Side-chain requirements for a minibinder against a DUF4625 domain

A surface made largely of loops poses an awkward chemical problem: a binder must cover its nonpolar side chains while finding partners for the amides and exposed backbone groups that lie among them. The site considered here, on a DUF4625 domain-containing protein from a Bacteroidales bacterium, is of this kind, and it includes the very end of the chain shown. All binding effects are predictions from scoring modelled interfaces, so structures and outcomes alike are computed rather than measured.

The target sequence is: MRKILVITLLLHAVFCFSCKKTEFSPEGPTDVRIRNISGTELVNVSVKIKEEEISFGNIGINETTGYQRFETAFPKAYISAEVNDESLNTGPVDFTYMNYLGQNKITYDVSVENKMIVIKNVTFDSPL

The starting design, a helical minibinder of 64 residues, is: RILELLRETERLANPDQRGRFKIRLNYQIEQILEEKREHGLSREEMEERMIQFLEKQLREAEAQ

Folding the sequences together gives this model.
Amino acid sequence: MRKILVITLLLHAVFCFSCKKTEFSPEGPTDVRIRNISGTELVNVSVKIKEEEISFGNIGINETTGYQRFETAFPKAYISAEVNDESLNTGPVDFTYMNYLGQNKITYDVSVENKMIVIKNVTFDSPL
Amino acid sequence: RILELLRETERLANPDQRGRFKIRLNYQIEQILEEKREHGLSREEMEERMIQFLEKQLREAEAQ
């Protein structure tokens, strides 16, 4: 019981910070880069988040790209690329109930599994 | 232990830092819950993951 009360009080403290009127925009922008952990080259990589699509070009084995700025980003994204001359993608992405990543710099760790592109992890790259 | 770390995060005065922290915290919680569903995590394992996350955030904030 006391541990539950402590968690509840801590959540209230976080909400109190959020109740202040600020110029802060929680949705973004988000700087996004890709780390290729698939073990193969990814050719003509494109990332689409809602209506915004940005090209990341070719990404070599274990290469990490530079950052591209999105107005908003989420733990998932629609990613397409060519792998061994075959076009692969993540499949459709539903953002309806996803939490945005906010004003952060992030890395998507991208791999290939079962002929699909997958995001294996999201890393927050910079200090707060 | 977690209470001490959360109290230290309250000293983040910059609104941008507070916003970034809330988002990272929410993501961390979702990842812990997903792993609990997939593999089963004990309460102790979940607490350790949260402590490691909080210590990392504070350490990196102090290094600025």

The binder initially meets the target mainly through its second helix. Its Gln17, Arg20, Phe21 and Arg24 gather around the target's terminal Leu128. Binder Ile23 rests on target Tyr100 and Leu101, while binder Tyr27 lies against target Pro75 and the strand residues Val122 and Phe124. From the third helix and the tail beyond it, Glu60 and Gln64 reach target Pro127. Every edit below is made in the binder, and each variant is compared with the working design, the best one found up to that point.

The edit p.Glu30Ile leaves the predicted ranking about where it was. Glu30, on the second helix, hydrogen-bonds to target Asn99, whereas isoleucine cannot do so and finds no lasting contact. The bond appears to be worth little, perhaps because water can satisfy both partners equally well. The starting design is retained.

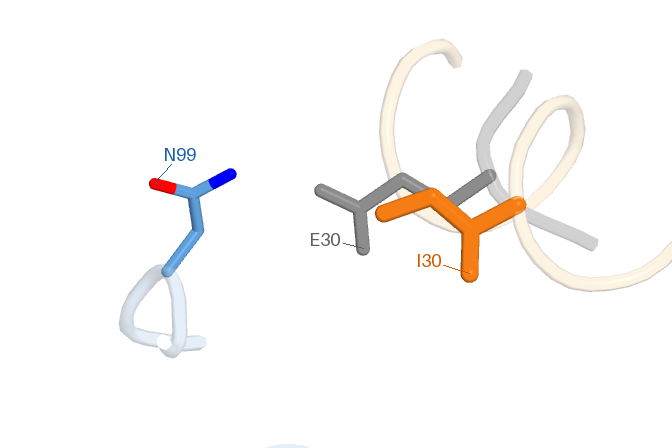
The p.Glu30Ile edit beside target Asn99, with the old side chain in gray, the new one in orange and target residues in blue. These views use one predicted model apiece and draw its polar contacts as dashes; the text follows the consensus of the predictions, so the two can differ.

With p.Glu10Met, the design comes out ahead in the prediction. Neither side chain at this first-helix position holds a steady contact with the target. Elsewhere, binder Glu60 gains a hydrogen bond to the backbone of target Leu128, and binder Gln64 leaves Pro127. Methionine favors helices and removes a charge, so an indirect effect is plausible, but the contacts do not establish the cause. Met10 enters the working design.

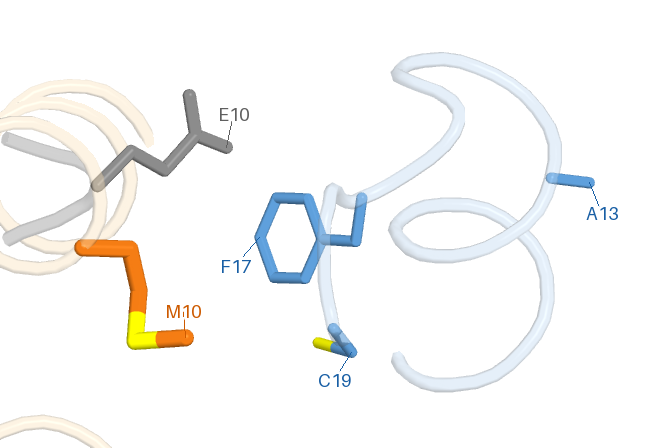
The p.Glu10Met edit, shown with target Ala13, Phe17 and Cys19.

The variant p.Ala61Leu is predicted to be tolerated, without a clear gain. Ala61, on the third helix, only grazes target Leu128. Leucine settles against it, as does binder Gln57, but Glu60 loses its hydrogen bond to the Leu128 backbone. Added nonpolar contact and lost polar contact may roughly cancel, and the edit is not adopted.

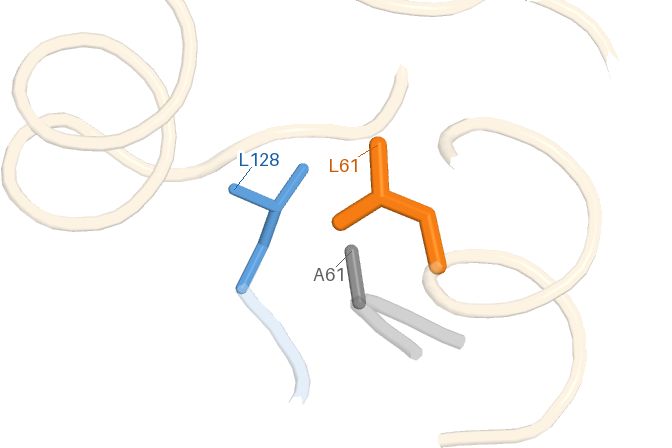
The p.Ala61Leu edit next to target Leu128.

The combination p.Leu6Phe/p.Arg20Tyr/p.Asn26Ala ranks far worse, and the model cannot place it reliably on the target. In the working design, Leu6 makes no steady contact and Asn26 merely brushes target Asn99. Arg20, by contrast, lies along target Gln103, Asn104 and Leu128 and hydrogen-bonds to the Leu128 backbone. Exchanging its flexible, charged chain for a rigid ring is the likeliest cause, though the edits are not separated.

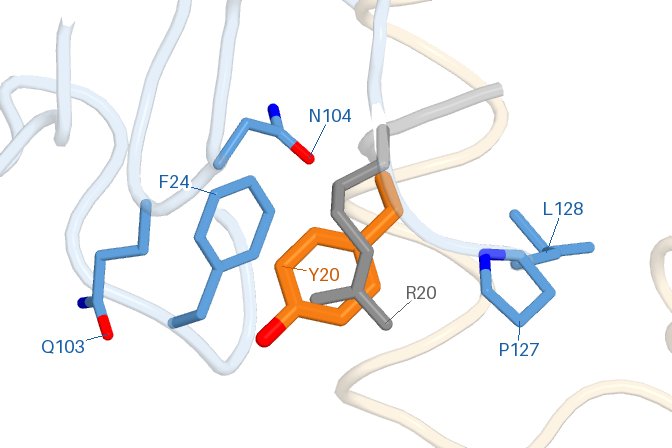
The p.Arg20Tyr edit among target Phe24, Gln103, Asn104, Pro127 and Leu128.

For p.Arg20Tyr/p.Asn26Gln/p.Gln64Tyr, the computed effect is strongly unfavorable, again with no trustworthy binding arrangement. Gln64 has no lasting contact to lose by this stage, and Asn26 is peripheral. The recurrence of Tyr20 strengthens the suspicion against it, although both variants also alter position 26.

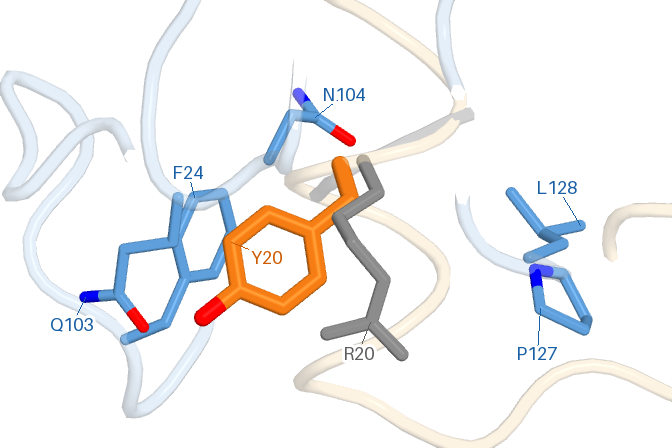
The p.Arg20Tyr edit with target Phe24, Gln103, Asn104, Pro127 and Leu128, the variant being superimposed on the earlier design's pose.

On its own, p.Arg24His is inferior by the score. Arg24, on the second helix, hydrogen-bonds to target Asn104 and the backbone of Ser126 while lying against Phe124 and Leu128. Histidine keeps only the Phe124 contact. Binder Gln17 and Glu60 also lose their bonds to the Leu128 backbone, and Arg20 its packing on that residue, although Ala61 moves against it. A short imidazole probably cannot bridge the target's strands and terminal loop as arginine does. Arg24 stays.

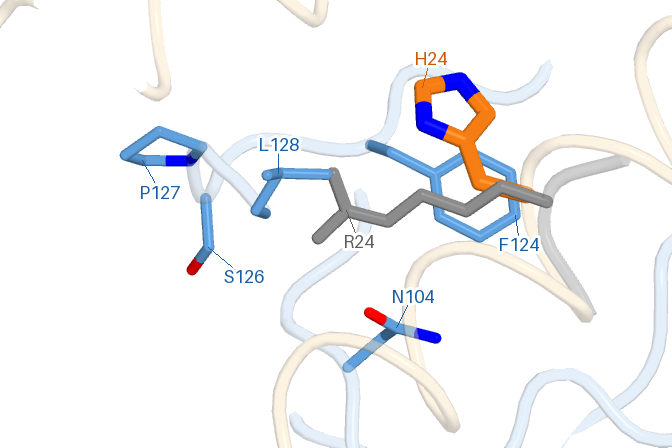
The p.Arg24His edit with target Asn104, Phe124, Ser126, Pro127 and Leu128.

The substitution p.Ala61Trp comes out behind in the prediction. Like leucine before it, tryptophan makes fuller contact with target Leu128 than alanine does, while binder Glu60 loses its backbone hydrogen bond. The contacts alone do not show why this trade costs more here, though a bulky indole may be harder to accommodate beside the target's chain end.

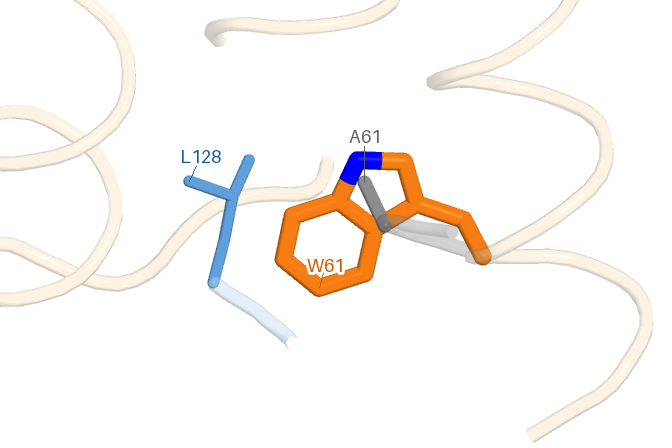
The p.Ala61Trp edit at target Leu128, with the old binder superimposed on the new pose.

Shortening the binder's terminal residue by p.Gln64Asn makes no appreciable difference to the prediction. Neither amide engages the target steadily, which is consistent with a loose tail that contributes little. Gln64 is kept.

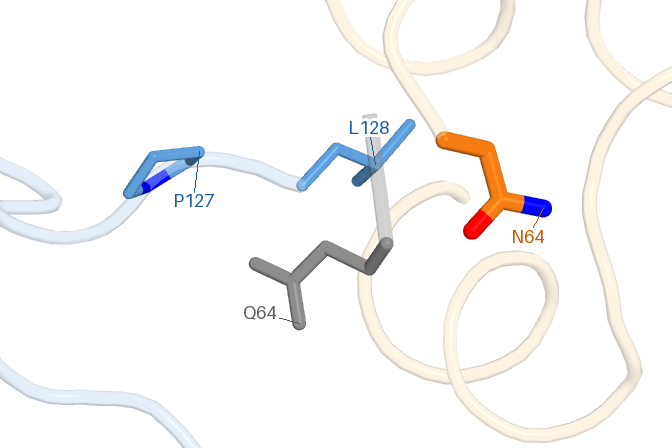
The p.Gln64Asn edit, shown with target Pro127 and Leu128.

The edit p.Glu60Asp is predicted to be advantageous. Glu60 already touches target Pro127 and hydrogen-bonds to the Leu128 backbone; aspartate preserves both interactions and also fits against Leu128 itself. With one methylene fewer, it may draw the third helix closer and give up less freedom of movement in forming the bond. The working design now carries Met10 and Asp60.

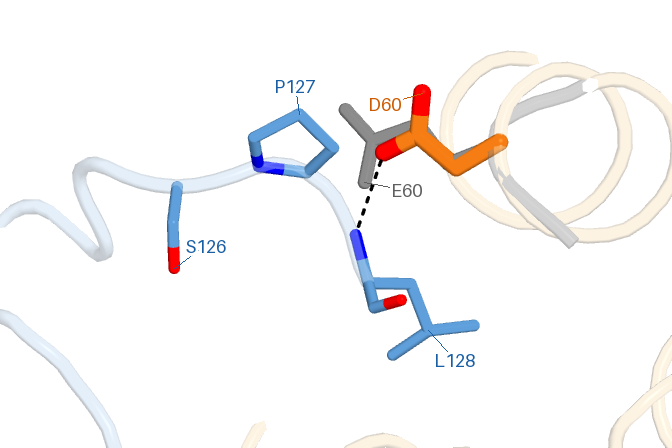
The p.Glu60Asp edit beside target Ser126, Pro127 and Leu128.

Against this new reference, p.Ile29Val/p.Glu30Ile/p.Ala61Leu ranks worse. Position 29 has no steady target contact with either side chain, and Ile30 replaces the hydrogen bond to target Asn99 with a glancing touch. Leu61 reaches target Leu128, but binder Asp60 loses its hold on both Pro127 and Leu128, backbone bond included. That loss is a plausible explanation, though it cannot be assigned to one edit from this variant.

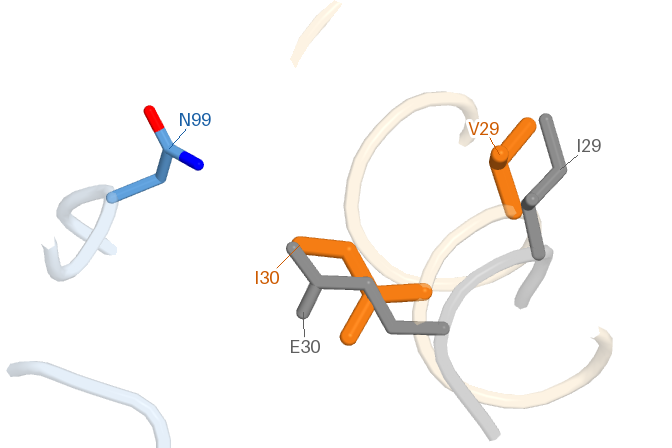
The p.Glu30Ile and p.Ile29Val edits, shown with target Asn99.

Applied alone to the Asp60 design, p.Ala61Leu is computed to be unfavorable. Leucine this time makes no lasting target contact, just as alanine makes none in this background, and Asp60 again lets go of target Pro127 and Leu128. An edit that was neutral beside glutamate thus carries a predicted cost here, apparently because it unseats its neighbor and supplies nothing in return.

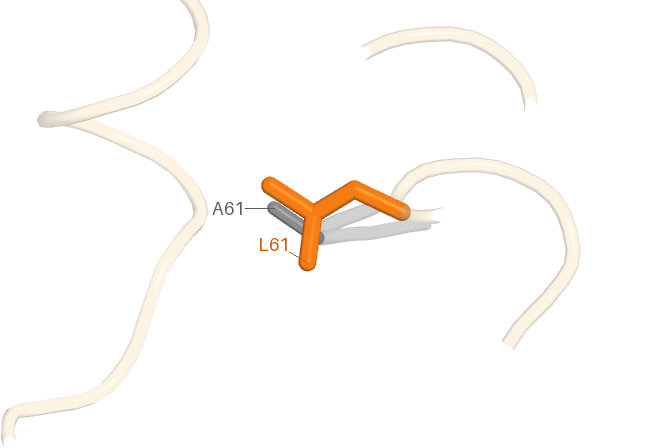
The p.Ala61Leu edit, with no target residue near enough to be drawn.

The variant p.Asp16Leu/p.Tyr27Gly/p.Gln57Glu falls far behind in the prediction and has no dependable placement. Asp16 and Gln57 only skim target Phe24 and Leu128, respectively. Tyr27, however, covers target Pro75, Val122 and Phe124 and hydrogen-bonds to the Val122 backbone. Glycine removes that entire side chain and tends to destabilize a helix, making it the leading suspect among the three.

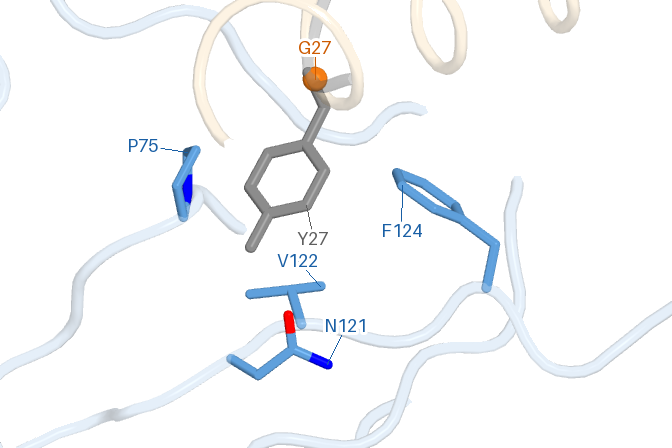
The p.Tyr27Gly edit with target Pro75, Asn121, Val122 and Phe124, the variant being overlaid on the earlier design's pose.

Together, p.Ile29Val/p.Lys56Glu/p.Ala61Leu are predicted to be damaging. Val29 remains out of steady contact, and Glu56 gives up the faint touch that lysine made with target Pro127. The binder shifts, bringing Leu61 and Gln57 against target Leu128, while Asp60 is once more detached from Pro127 and Leu128. The new packing seems insufficient to replace what aspartate provided, and the working design stands.

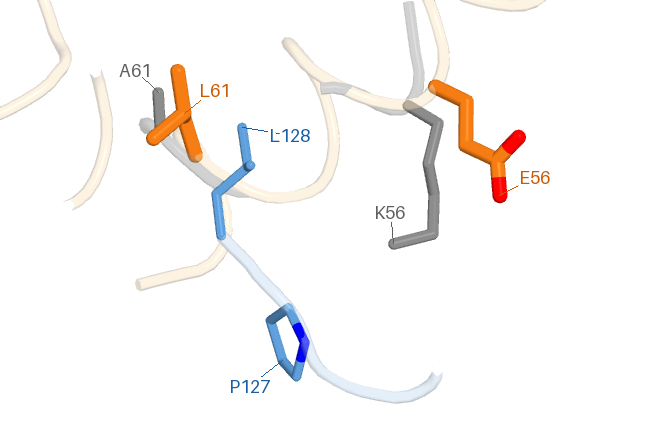
The p.Ala61Leu and p.Lys56Glu edits near target Pro127 and Leu128.

The single edit p.Tyr27Asn ranks much worse. Asparagine still touches target Phe124 but loses Pro75 and Val122, and the binder changes position. Its Arg20 leaves target Gln103, its Ile23 leaves Phe124, and its Asp60 loses the Leu128 backbone bond. A new salt bridge from binder Glu34 to target Lys76 and a hydrogen bond from binder Arg24 to target Ser126 do not compensate. The broad tyrosine ring probably fixes the helix on this nonpolar patch in a way that a small amide cannot.

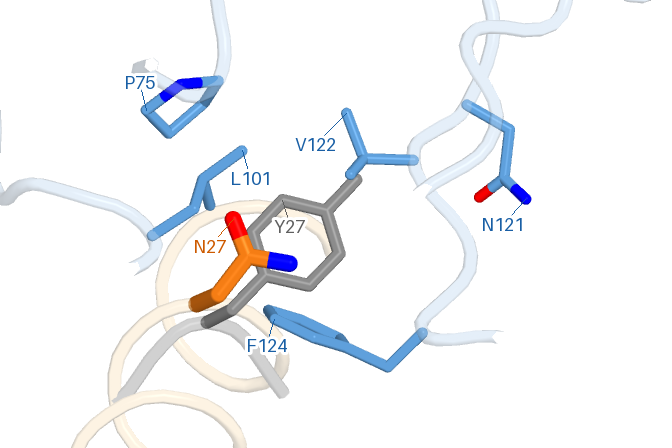
The p.Tyr27Asn edit with target Pro75, Leu101, Asn121, Val122 and Phe124.

With p.Ile23Val/p.Arg24Leu/p.Gln57Arg, the design is markedly inferior by the score, and its position on the target is uncertain. Valine offers less surface than Ile23, which spans target Tyr100, Leu101 and Phe124. Leucine cannot supply the hydrogen bonds of Arg24, and Gln57 has only a marginal contact. The histidine result points toward position 24, but the other edits may contribute.

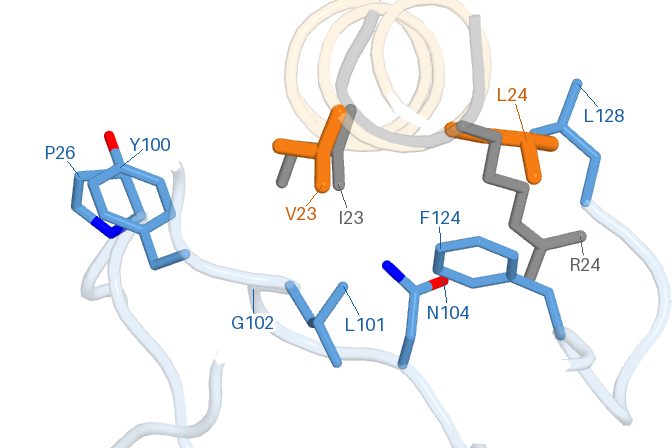
The p.Ile23Val and p.Arg24Leu edits with target Pro26, Tyr100, Leu101, Gly102, Asn104, Phe124 and Leu128, the variant being superimposed on the earlier design's pose.

The set p.Glu30Ile/p.Lys56Glu/p.Ala61Leu is superior by the score. Ile30 only brushes target Asn99, Glu56 has no steady partner, and Leu61 rests on target Leu128, this time with Asp60 still engaged. As the binder shifts, its Arg24 adds packing on target Asn104 and exchanges the Ser126 backbone bond for bonds to the backbones of Asp125 and Pro127. Binder Gln17 and Tyr27 give up their hydrogen bonds. Every pair of these edits has not been tried in isolation, so the credit belongs to the combination, which seems to seat Arg24 more fully while accommodating both Asp60 and Leu61. All three edits pass into the working design.

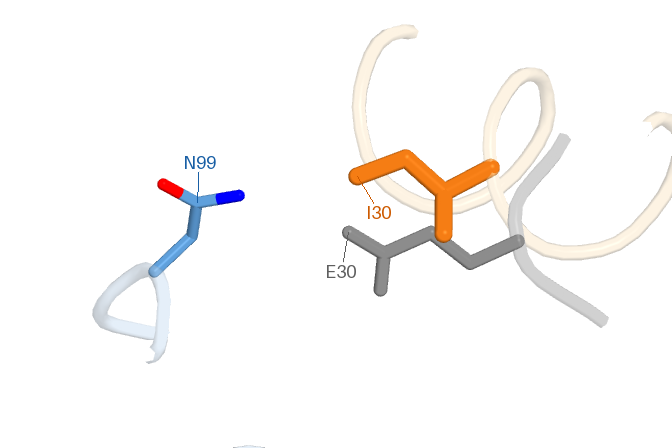
The p.Glu30Ile edit beside target Asn99.

The edit p.Arg20Gln is predicted to be severely damaging. Glutamine stays against target Asn104 and Leu128, but it hydrogen-bonds to the backbone of Gln103 instead of that of Leu128. Binder Arg24 also loses its bond to the Pro127 backbone, and Asp60 loses both its Leu128 bond and its packing on Ser126. Arginine's length and positive charge probably help to hold the target's chain end where these other residues can engage it. Arg20 is retained.

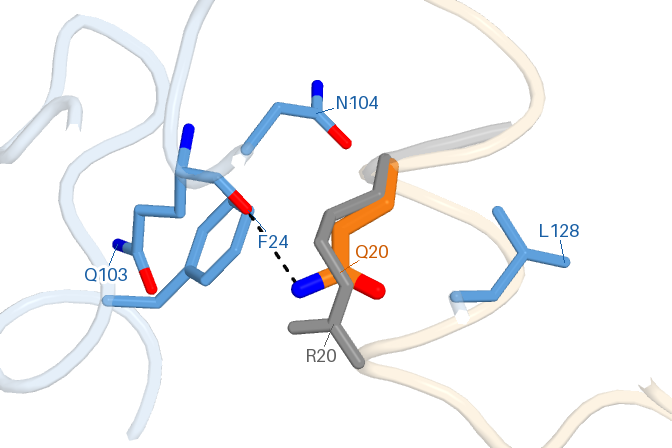
The p.Arg20Gln edit among target Phe24, Gln103, Asn104 and Leu128.

The variant p.Phe21Tyr/p.Arg24Met/p.Leu61Val ranks far worse, with no convincing model of the complex. All three original residues touch target Leu128. Tyrosine adds a hydroxyl to that nonpolar contact, valine shortens the reach of position 61, and methionine retains much of arginine's length without its hydrogen-bond donors. The loss of Arg24 fits the earlier results at that position, although this variant does not isolate it.

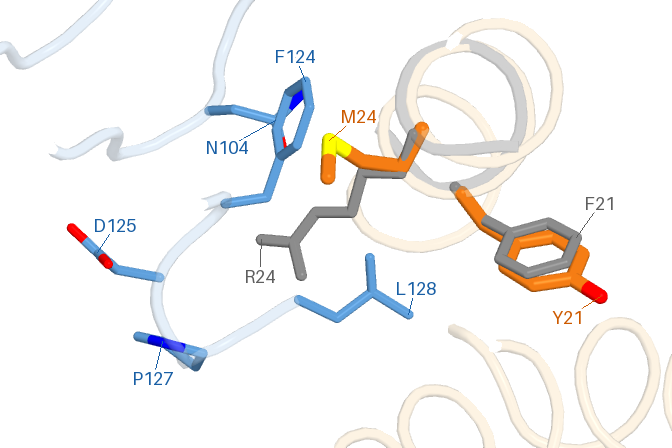
The p.Arg24Met and p.Phe21Tyr edits with target Asn104, Phe124, Asp125, Pro127 and Leu128, the variant being overlaid on the earlier design's pose.

The best design overall is therefore p.Glu10Met/p.Glu30Ile/p.Lys56Glu/p.Glu60Asp/p.Ala61Leu. It ranks far better than the starting design in the prediction, and its interface is modelled with confidence.

Its sequence is: RILELLRETMRLANPDQRGRFKIRLNYQIIQILEEKREHGLSREEMEERMIQFLEEQLRDLEAQ

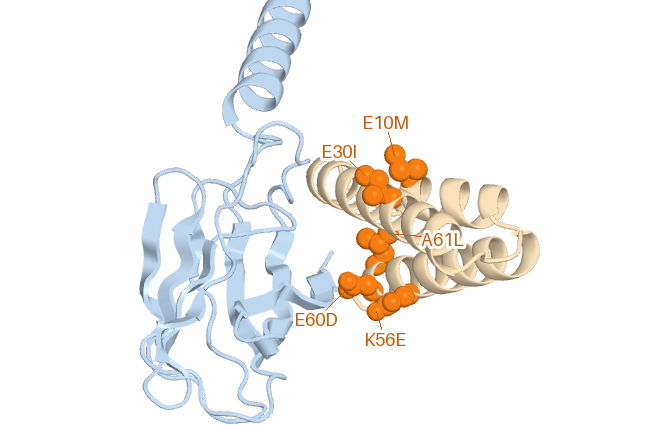
The final complex, with the target in pale blue, the binder in pale orange and the side chains that differ from the start as orange spheres.

The predictions favor a binder that encloses the target's terminal Leu128 and supplies partners for the backbone leading up to it. Binder positions 20 and 24 are best served by arginine, whose long chain packs while its tip donates hydrogen bonds: Arg20 to the Leu128 backbone, and Arg24 to Asn104 and the backbones of Asp125 and Pro127. At position 60, the short carboxylate of aspartate is preferred to glutamate, and in the final model it bonds to target Ser126 and the Leu128 backbone. Binder Gln17, Phe21 and Leu61 complete the packing around Leu128. Farther along the second helix, a large ring is favored at position 27 to cover target Pro75 and Phe124; its own hydrogen bond appears dispensable. Binder Ile23 supplies aliphatic contact with target Tyr100, Leu101 and Phe124, though neither it nor Phe21 is tested alone.

The predictions argue against replacing either arginine with a shorter or uncharged residue, shrinking Tyr27, or placing tryptophan at position 61. The hydrogen bond to target Asn99 and the binder's tail appear to matter little, while Met10 is favored for reasons the contacts leave open. Leucine at position 61 is favored only in the company of Ile30 and Glu56, where Asp60 stays in place, so added nonpolar bulk is best avoided wherever it displaces the polar contacts at the target's chain end.